# Substitutions in a nanobody directed at a bacterial GAF domain-containing protein

The target is a bacterial GAF domain-containing protein: MTVYERDYQAVAMALAEVRGNRHRRMGEVCDVLWRFFRDEGVSWVGFYEKDDEADQMSLVCSRNKPACSPIELRGVCGMCWKKKRSIIVNDVHNLGEHYIACDPKDKSEIVLPMFESDGSCYGVLDLDSHDRNAFYEHDVIELRRLMESTAISWPSSHIPALIY

The starting nanobody, numbered sequentially rather than by an antibody scheme, is: ELQLVESGGGLVQAGGSLTVSCAASGDSVSNYRMGWSRQAPGKERELVAEILRVGFTFYADTVKGRFTISRDNAKNTLYLQMNSLKPEDTAMYYCAATSSDPADYYEHWGQGTQVTVSG

Co-folded model of the target and the binder:
Amino acid sequence: MTVYERDYQAVAMALAEVRGNRHRRMGEVCDVLWRFFRDEGVSWVGFYEKDDEADQMSLVCSRNKPACSPIELRGVCGMCWKKKRSIIVNDVHNLGEHYIACDPKDKSEIVLPMFESDGSCYGVLDLDSHDRNAFYEHDVIELRRLMESTAISWPSSHIPALIY
Amino acid sequence: ELQLVESGGGLVQAGGSLTVSCAASGDSVSNYRMGWSRQAPGKERELVAEILRVGFTFYADTVKGRFTISRDNAKNTLYLQMNSLKPEDTAMYYCAATSSDPADYYEHWGQGTQVTVSG
């Protein structure tokens, strides 16, 4: 079993000078996360935002292919948004009706909610892997810290991820 | 629209050095993720260096330690410094840029500049 040890300190250093509006920051985060982690079990990285007037989420930015947009709320990203809680999917085949096959090679996933100042969830960060069991609670801790330091998410208390 | 023009290619002996340049017009290079790709005859295009909008750089293993990508925002120009050149580095070198989100490809490309390494 491969255990990925991701260098979040190096990621944080690469993003120390990130600037611009939230969407620009999301794009720069996608670039850095992709470049640092594509050889560390990450097959795809992206941000989705909840559409105001439809029961769906739209892709803001991503790295690698394929990229799906819009996506239904029944999937893991929608579940994360609804529950306001990070989700680790150790095997996508554990998802049942929540499985949405964008890339059939994807086997595991991690999703984090992004918060406004009032505590509402406006969107999610989503990372996929072609390997099973590629994401850990440490990734939740570090990715949440990164989203706060880049001003993509308002600070929140750590709550352990839902596991599938 | 962003336009990219490469220059500085030429013939160089193995072990030598060469700098290729990419002059941009129509927009600031600072708004783009940029890179250098190369293509030898009969081979697939290969990304050899990338510079992110935040300025962080990445290299293909085949060139790591020998090539350096850099960007001069004041001159609106991207550079590739190539040292310790090998015959295997012979290729057409293309400058590329994208600002699109979502995007996993380069949207803008130059015409290329030929680098030929002899010996």
């Amino acid at each position: 079993m491969t255990v990925y040890e991701r260098d979040y300190q190096a990621v944080a250093m690469a993003l120390a000078e990130v600037r611009g509006n939230r969407h620009r920051r999301m794009g720069e985060v996608c670039d850095v996360l992709w470049r640092f982690f594509r050889d560390e079990g990450v097959s795809w990285v992206g941000f989705y935002e909840k559409d105001d007037e439809a029961d769906q989420m739209s892709l803001v930015c991503s790295r690698n292919k394929p990229a799906c947009s819009p996506i239904e709320l029944r999937g893991v990203c929608g579940m994360c948004w609804k529950k306001k809680r990070s989700i680790i999917v150790n095997d996508v085949h554990n998802l049942g009706e929540h499985y949405i096959a964008c890339d059939p090679k994807d086997k595991s996933e991690i999703v984090l909610p992004m918060f406004e100042s009032d505590g509402s969830c406006y969107g999610v960060l989503d990372l996929d892997s072609h390997d099973r069991n590629a994401f850990y609670e440490h990734d939740v801790i570090e990715l949440r810290r990164l989203m706060e330091s880049t001003a993509i998410s308002w600070p929140s208390s750590h709550i352990p991820a839902l596991i599938y | 629209e962003l336009q990219l023009v490469e220059s500085g290619g030429g013939l160089v002996q193995a072990g030598g050095s060469l700098t290729v340049s990419c002059a941009a017009s129509g927009d600031s290079v600072s708004n783009y993720r940029m890179g250098w790709s190369r293509q030898a005859p009969g081979k697939e295009r290969e990304l050899v260096a990338e510079i992110l909008r935040v300025g962080f750089t990445f290299y293909a293993d085949t060139v790591k330690g020998r090539f350096t990508i850099s960007r001069d925002n004041a001159k609106n120009t991207l550079y590739l410094q190539m040292n310790s050149l090998k015959p295997e580095d012979t290729a057409m070198y293309y400058c590329a840029a994208t600002s699109s989100d979502p995007a996993d490809y380069y949207e803008h490309w130059g015409q290329g500049t030929q680098v030929t390494v002899s010996g």

All structures and binding outcomes described here are computed predictions, not experimental measurements.

Design 1. The nanobody carries aspartate in place of Glu50, a CDR2 residue that forms salt bridges with target Arg35 and Arg63. The model expects binding to fall sharply, and the starting design remains the current lead. No reliable bound structure emerges. Aspartate keeps the charge but is one methylene shorter, so it probably cannot reach both arginines.

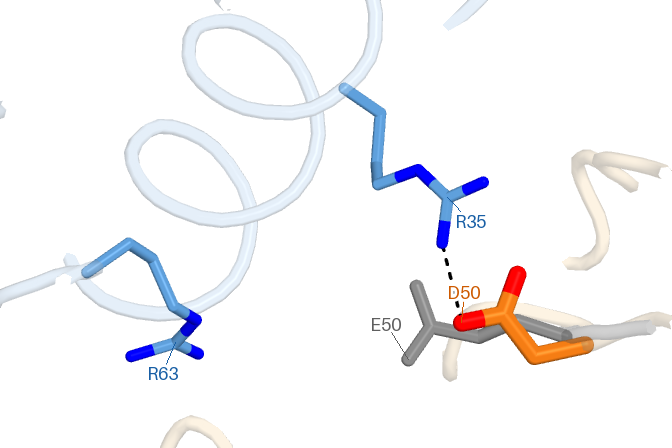
Aspartate in place of Glu50 with target Arg35 and Arg63, showing the old side chain in gray, the new one in orange and target residues in blue. Here and below, any dashes link polar atoms that lie close in one sampled model; a bond that most other predictions lack is treated as absent in the text.

Design 2. Tyrosine stands in place of Arg33, which in CDR1 pairs with target Asp31 and lies against target Arg63 despite their like charges. Affinity is estimated to be far below that of the current lead. The model cannot place this variant with confidence, suggesting that an aromatic ring does not compensate for the lost salt bridge.

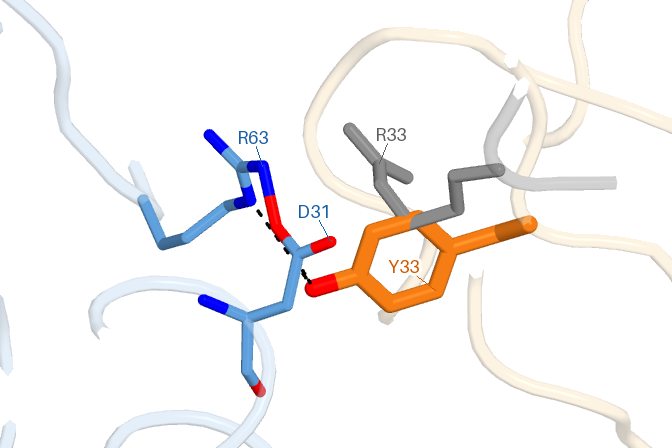
Tyrosine in place of Arg33, with target Asp31 and Arg63.

Design 3. Asparagine is tried in place of Arg33, the same partner of target Asp31 and Arg63. The predicted association is much weaker than in the current lead, and its geometry is uncertain. Polarity alone seems insufficient without arginine's charge and reach.

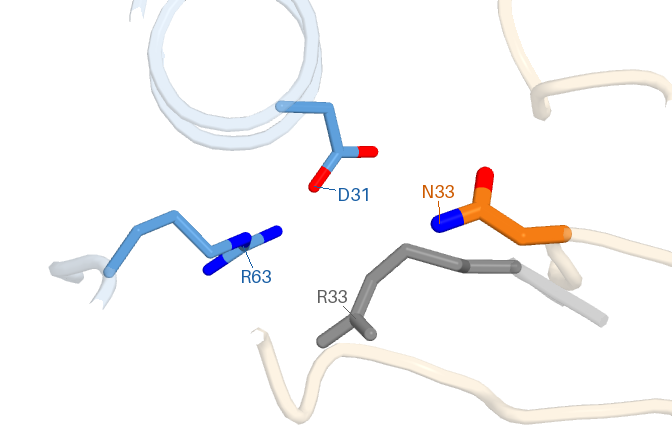
Asparagine in place of Arg33, with target Asp31 and Arg63.

Design 4. CDR2 has proline in place of Phe58, whose ring rests on the target's helical residues Arg35 and Phe36. The target is expected to find this nanobody a far looser partner. No dependable complex is obtained. Proline removes the aromatic surface and may also distort the local backbone.

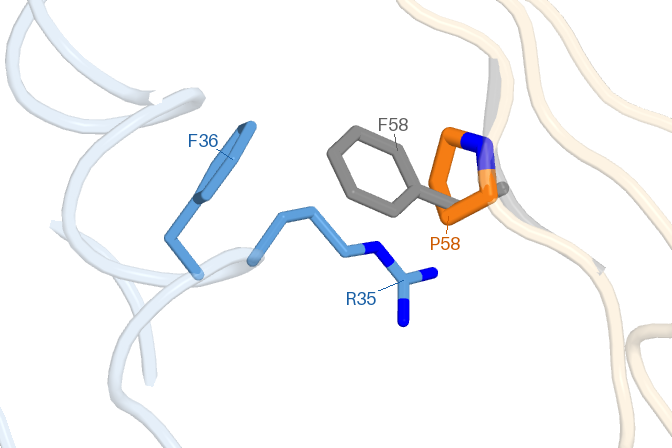
Proline in place of Phe58, superimposed on the earlier design's pose, with target Arg35 and Phe36.

Design 5. CDR3 has asparagine in place of Asp101, which sits against Cys61 in a target strand. The predicted effect on binding is positive, and this design becomes the current lead. Asn101 only grazes target Val60 and Ser62, so new contacts do not explain the gain. Removing a charge that has no salt-bridge partner may lower the cost of shedding water.

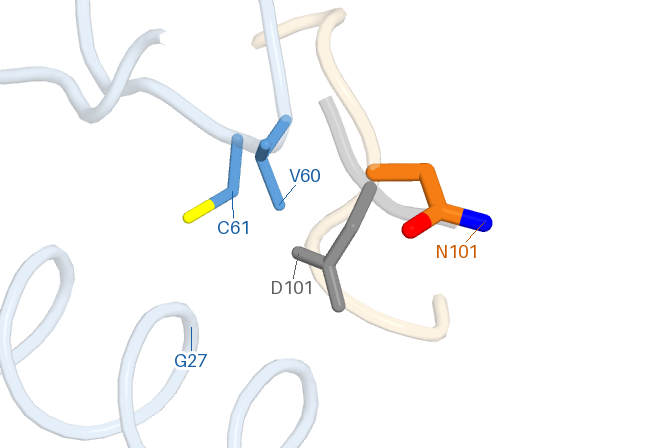
Asparagine in place of Asp101, with target Gly27, Val60 and Cys61.

Design 6. Aspartate stands in place of Tyr105, a CDR3 residue with no persistent target contact. Modelled binding goes up, and the substitution joins Asn101 in the current lead. Asp105 forms a salt bridge with Lys65 in a target loop, which probably accounts for the improvement.

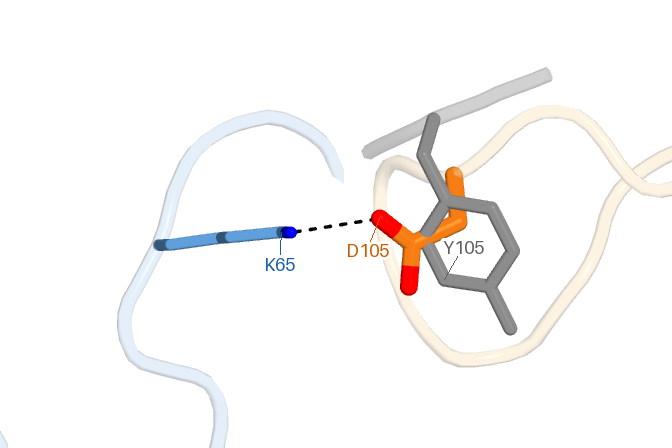
Aspartate in place of Tyr105, with target Lys65.

Design 7. CDR1 has aspartate in place of Ser30, whose backbone hydrogen-bonds to target Arg24. The model expects binding to hold, and the current lead keeps serine. Asp30 retains the backbone bond and adds a salt bridge with target Arg19. That pairing may only repay the cost of desolvating the charges.

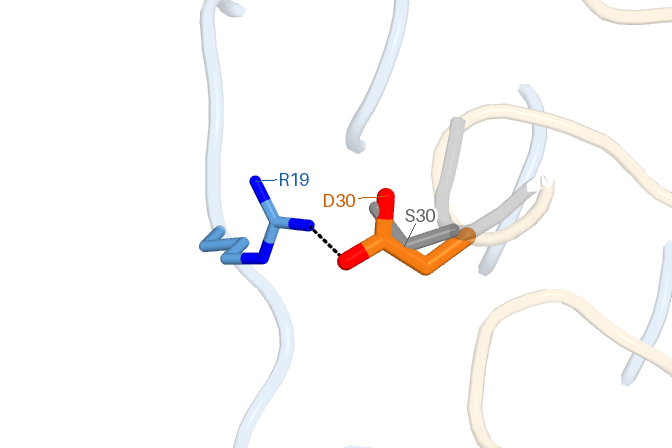
Aspartate in place of Ser30, with target Arg19.

Design 8. Tyrosine is tried in place of Asp104 in CDR3. The aspartate lies against target Arg63 and Asn64, forming a salt bridge with the former and a hydrogen bond to the backbone of the latter. Estimated affinity is far lower than that of the current lead. Tyr104 contacts target Arg63, Asn64 and Lys65, and nanobody Asn101 now meets target Cys61, but both polar interactions are gone. Packing appears to be a poor replacement for them.

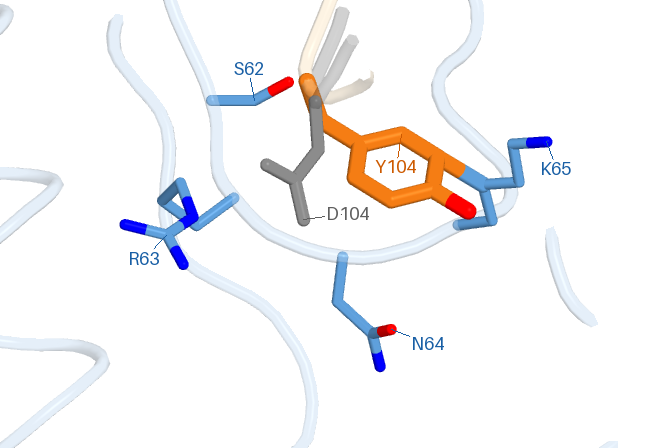
Tyrosine in place of Asp104, with target Ser62, Arg63, Asn64 and Lys65.

Design 9. Glycine stands in place of Arg33, which still bridges to target Asp31 and leans on target Arg63. The computed interaction is far weaker than in the current lead, with no well-defined docking. Loss of the charged side chain is the likely cause, perhaps compounded by a more flexible backbone.

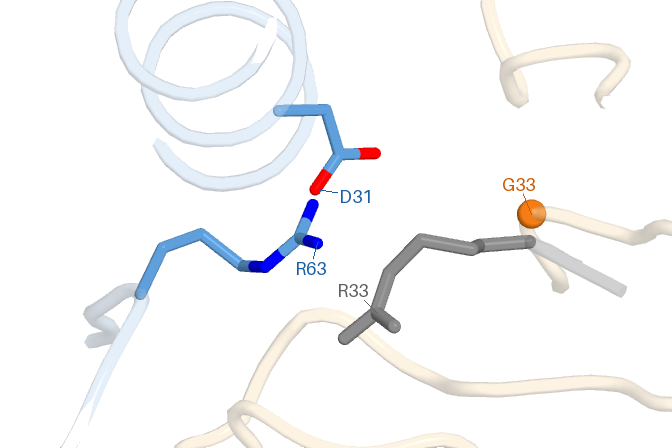
Glycine in place of Arg33, with target Asp31 and Arg63.

Design 10. CDR2 has aspartate in place of Leu52, which nestles against Asp31 and Val32 on a target helix. The nanobody is predicted to become a much looser partner, and its position on the target is unresolved. The substitution probably both removes hydrophobic packing and brings a repelling charge up to target Asp31.

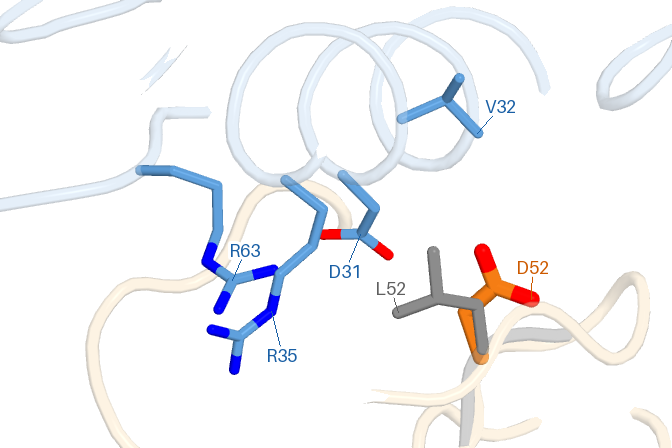
Aspartate in place of Leu52, superimposed on the earlier design's pose, with target Asp31, Val32, Arg35 and Arg63.

Design 11. Isoleucine is tried in place of Phe56, a CDR2 residue that contacts target Phe36 in the current lead. The modelled effect on binding is about neutral, and phenylalanine is retained. Ile56 rests on target Ala14 instead, so one hydrophobic contact seems to offset the loss of another.

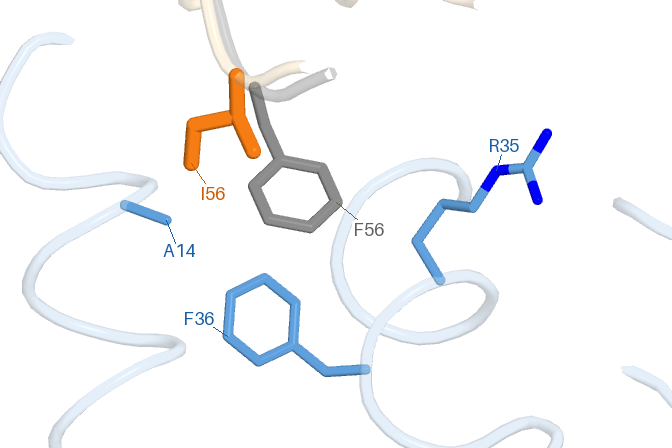
Isoleucine in place of Phe56, with target Ala14, Arg35 and Phe36.

Design 12. CDR3 has threonine in place of Ser100, which only brushes target Arg24, Gly27, Val60 and Cys61. Predicted binding stays about level, and the substitution is not carried forward. Thr100 makes similarly faint contacts with target His23, Arg24, Val60 and Cys61. Its extra methyl group apparently fits without adding useful packing.

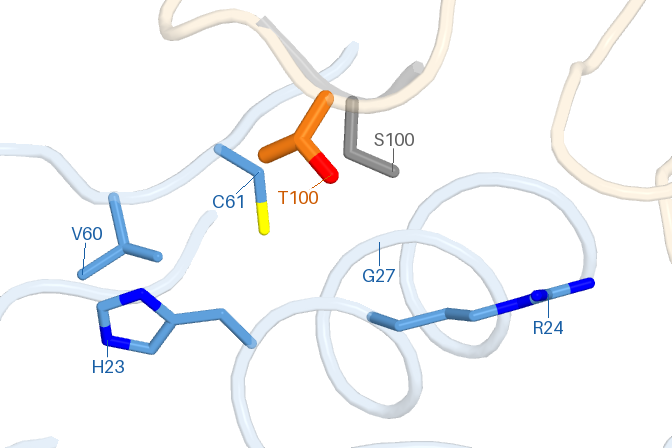
Threonine in place of Ser100, with target His23, Arg24, Gly27, Val60 and Cys61.

Design 13. Glutamate stands in place of Asp104, the partner of target Arg63 and of the target Asn64 backbone. The model expects binding to fall below that of the current lead. Glu104 preserves both polar interactions and touches target Lys65, but nanobody Pro102 loses its backbone hydrogen bond to target Ser62. The longer side chain may displace the loop, implying that length matters here as well as charge.

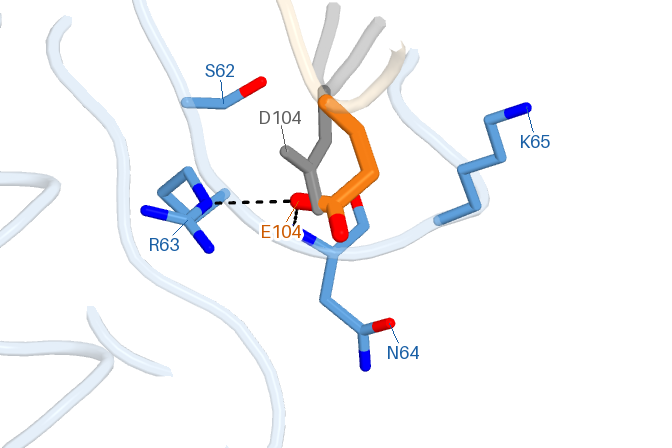
Glutamate in place of Asp104, with target Ser62, Arg63, Asn64 and Lys65.

Design 14. CDR3 has proline in place of Tyr106, which makes no lasting contact with the target. Affinity is estimated to be lower than that of the current lead. Pro106 makes no such contact either, and nanobody Arg33 gains packing against target Asp31, so the contacts do not explain the decline. Proline may restrict the loop's conformation unfavorably.

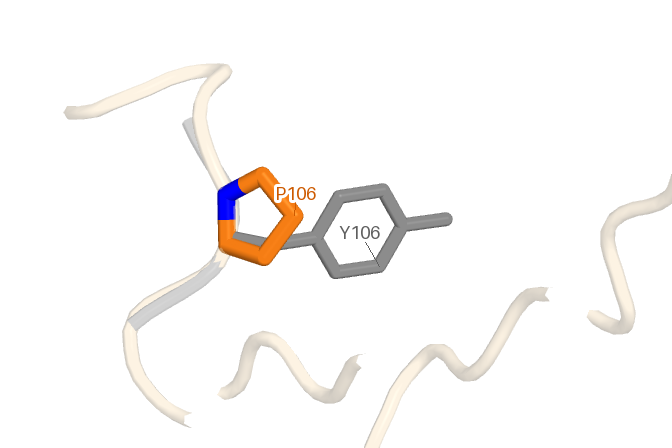
Proline in place of Tyr106, with no target residue near enough to be drawn.

Design 15. Alanine is tried in place of Pro102, which in CDR3 lies against target Leu59 and hydrogen-bonds through its backbone to target Ser62. The predicted association is weaker than in the current lead. Ala102 merely skims target Val60, Cys61 and Ser62, although nanobody Asn101 gains contact with Cys61 and hydrogen bonds to the backbones of target His23 and Ser62. These gains apparently fail to replace the packing and rigidity of the proline ring.

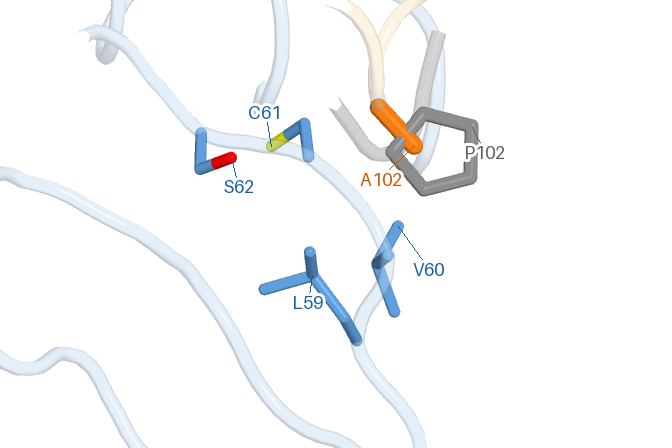
Alanine in place of Pro102, with target Leu59, Val60, Cys61 and Ser62.

Design 16. Alanine stands in place of Arg33, the CDR1 contact for target Asp31 and Arg63. The target is expected to find this variant a far looser partner than the current lead. No bound arrangement is assigned with confidence. As with tyrosine, asparagine and glycine, the likely cause is the loss of a long cationic side chain that reaches target Asp31.

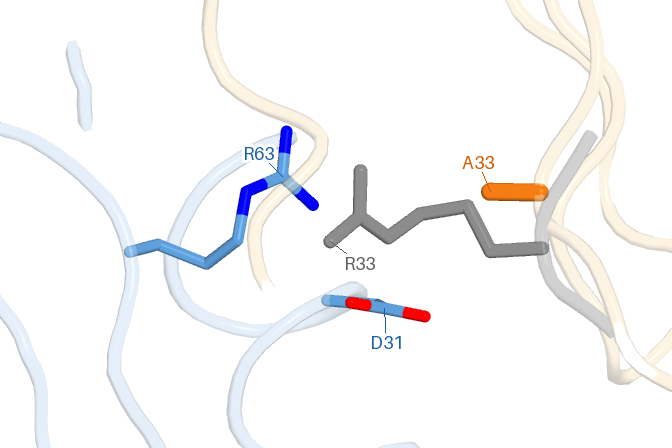
Alanine in place of Arg33, with target Asp31 and Arg63.

Design 17. CDR2 has tyrosine in place of Arg53, which lies along target Glu28 and forms salt bridges with it and target Asp31, close to the like charge of target Arg24. The computed effect on binding is strongly negative, and the model settles on no reliable complex. A neutral ring presumably cannot satisfy this acidic patch of the helix.

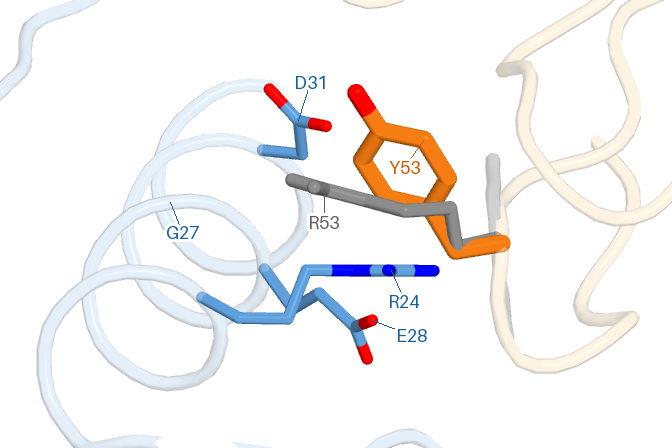
Tyrosine in place of Arg53, with target Arg24, Gly27, Glu28 and Asp31.

Design 18. Valine is tried in place of Ala103, a CDR3 residue in marginal contact with target Ser62. Predicted binding goes up markedly, and this design becomes the current lead. Val103 lightly touches target Leu59, Ser62 and Ala67, contacts too slight to explain so large a gain. The branched side chain may cover a little more nonpolar surface or steady the loop.

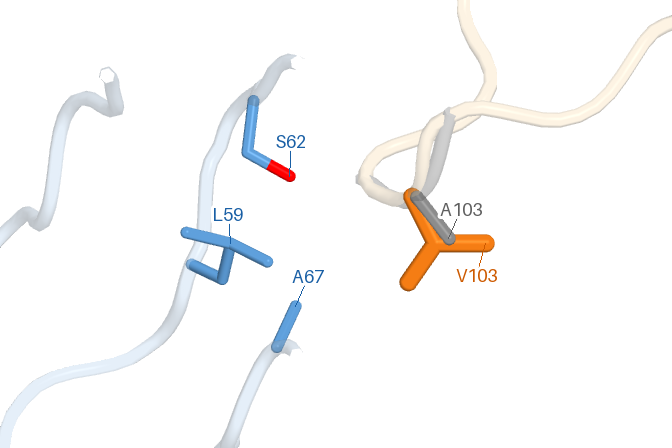
Valine in place of Ala103, with target Leu59, Ser62 and Ala67.

Design 18 is the best overall, with a confidently modelled interface and predicted binding far better than that of the starting nanobody. It combines asparagine in place of Asp101, valine in place of Ala103 and aspartate in place of Tyr105.

Its sequence is: ELQLVESGGGLVQAGGSLTVSCAASGDSVSNYRMGWSRQAPGKERELVAEILRVGFTFYADTVKGRFTISRDNAKNTLYLQMNSLKPEDTAMYYCAATSSNPVDDYEHWGQGTQVTVSG

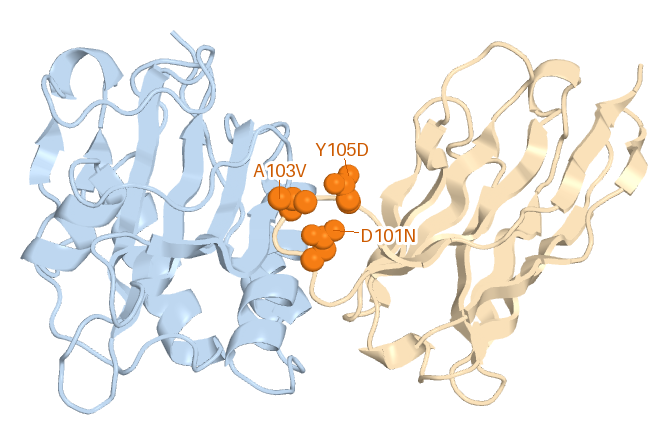
The whole final complex, with the target in pale blue, the nanobody in pale orange and side chains that differ from the start as orange spheres.

Against this target, the predictions favor long, complementary charged side chains in CDR1 and CDR2: Arg33 and Arg53 facing target Asp31 and its surroundings, and Glu50 reaching target Arg35 and Arg63. Beside these they favor hydrophobic cover of the helical surface by nanobody Leu52 and Phe58, with either phenylalanine or isoleucine at position 56.

In CDR3, the favored pattern is neutral asparagine at 101, proline at 102 against target Leu59, valine at 103, and aspartates at 104 and 105 paired with target Arg63 and Lys65, respectively. The predictions argue against removing the charges at nanobody positions 33, 53 and 104, altering the length of the acids at 50 and 104, placing an acid at 52, or introducing proline at 58 or 106. An added salt bridge does not always raise predicted affinity, as the contrast between positions 30 and 105 shows.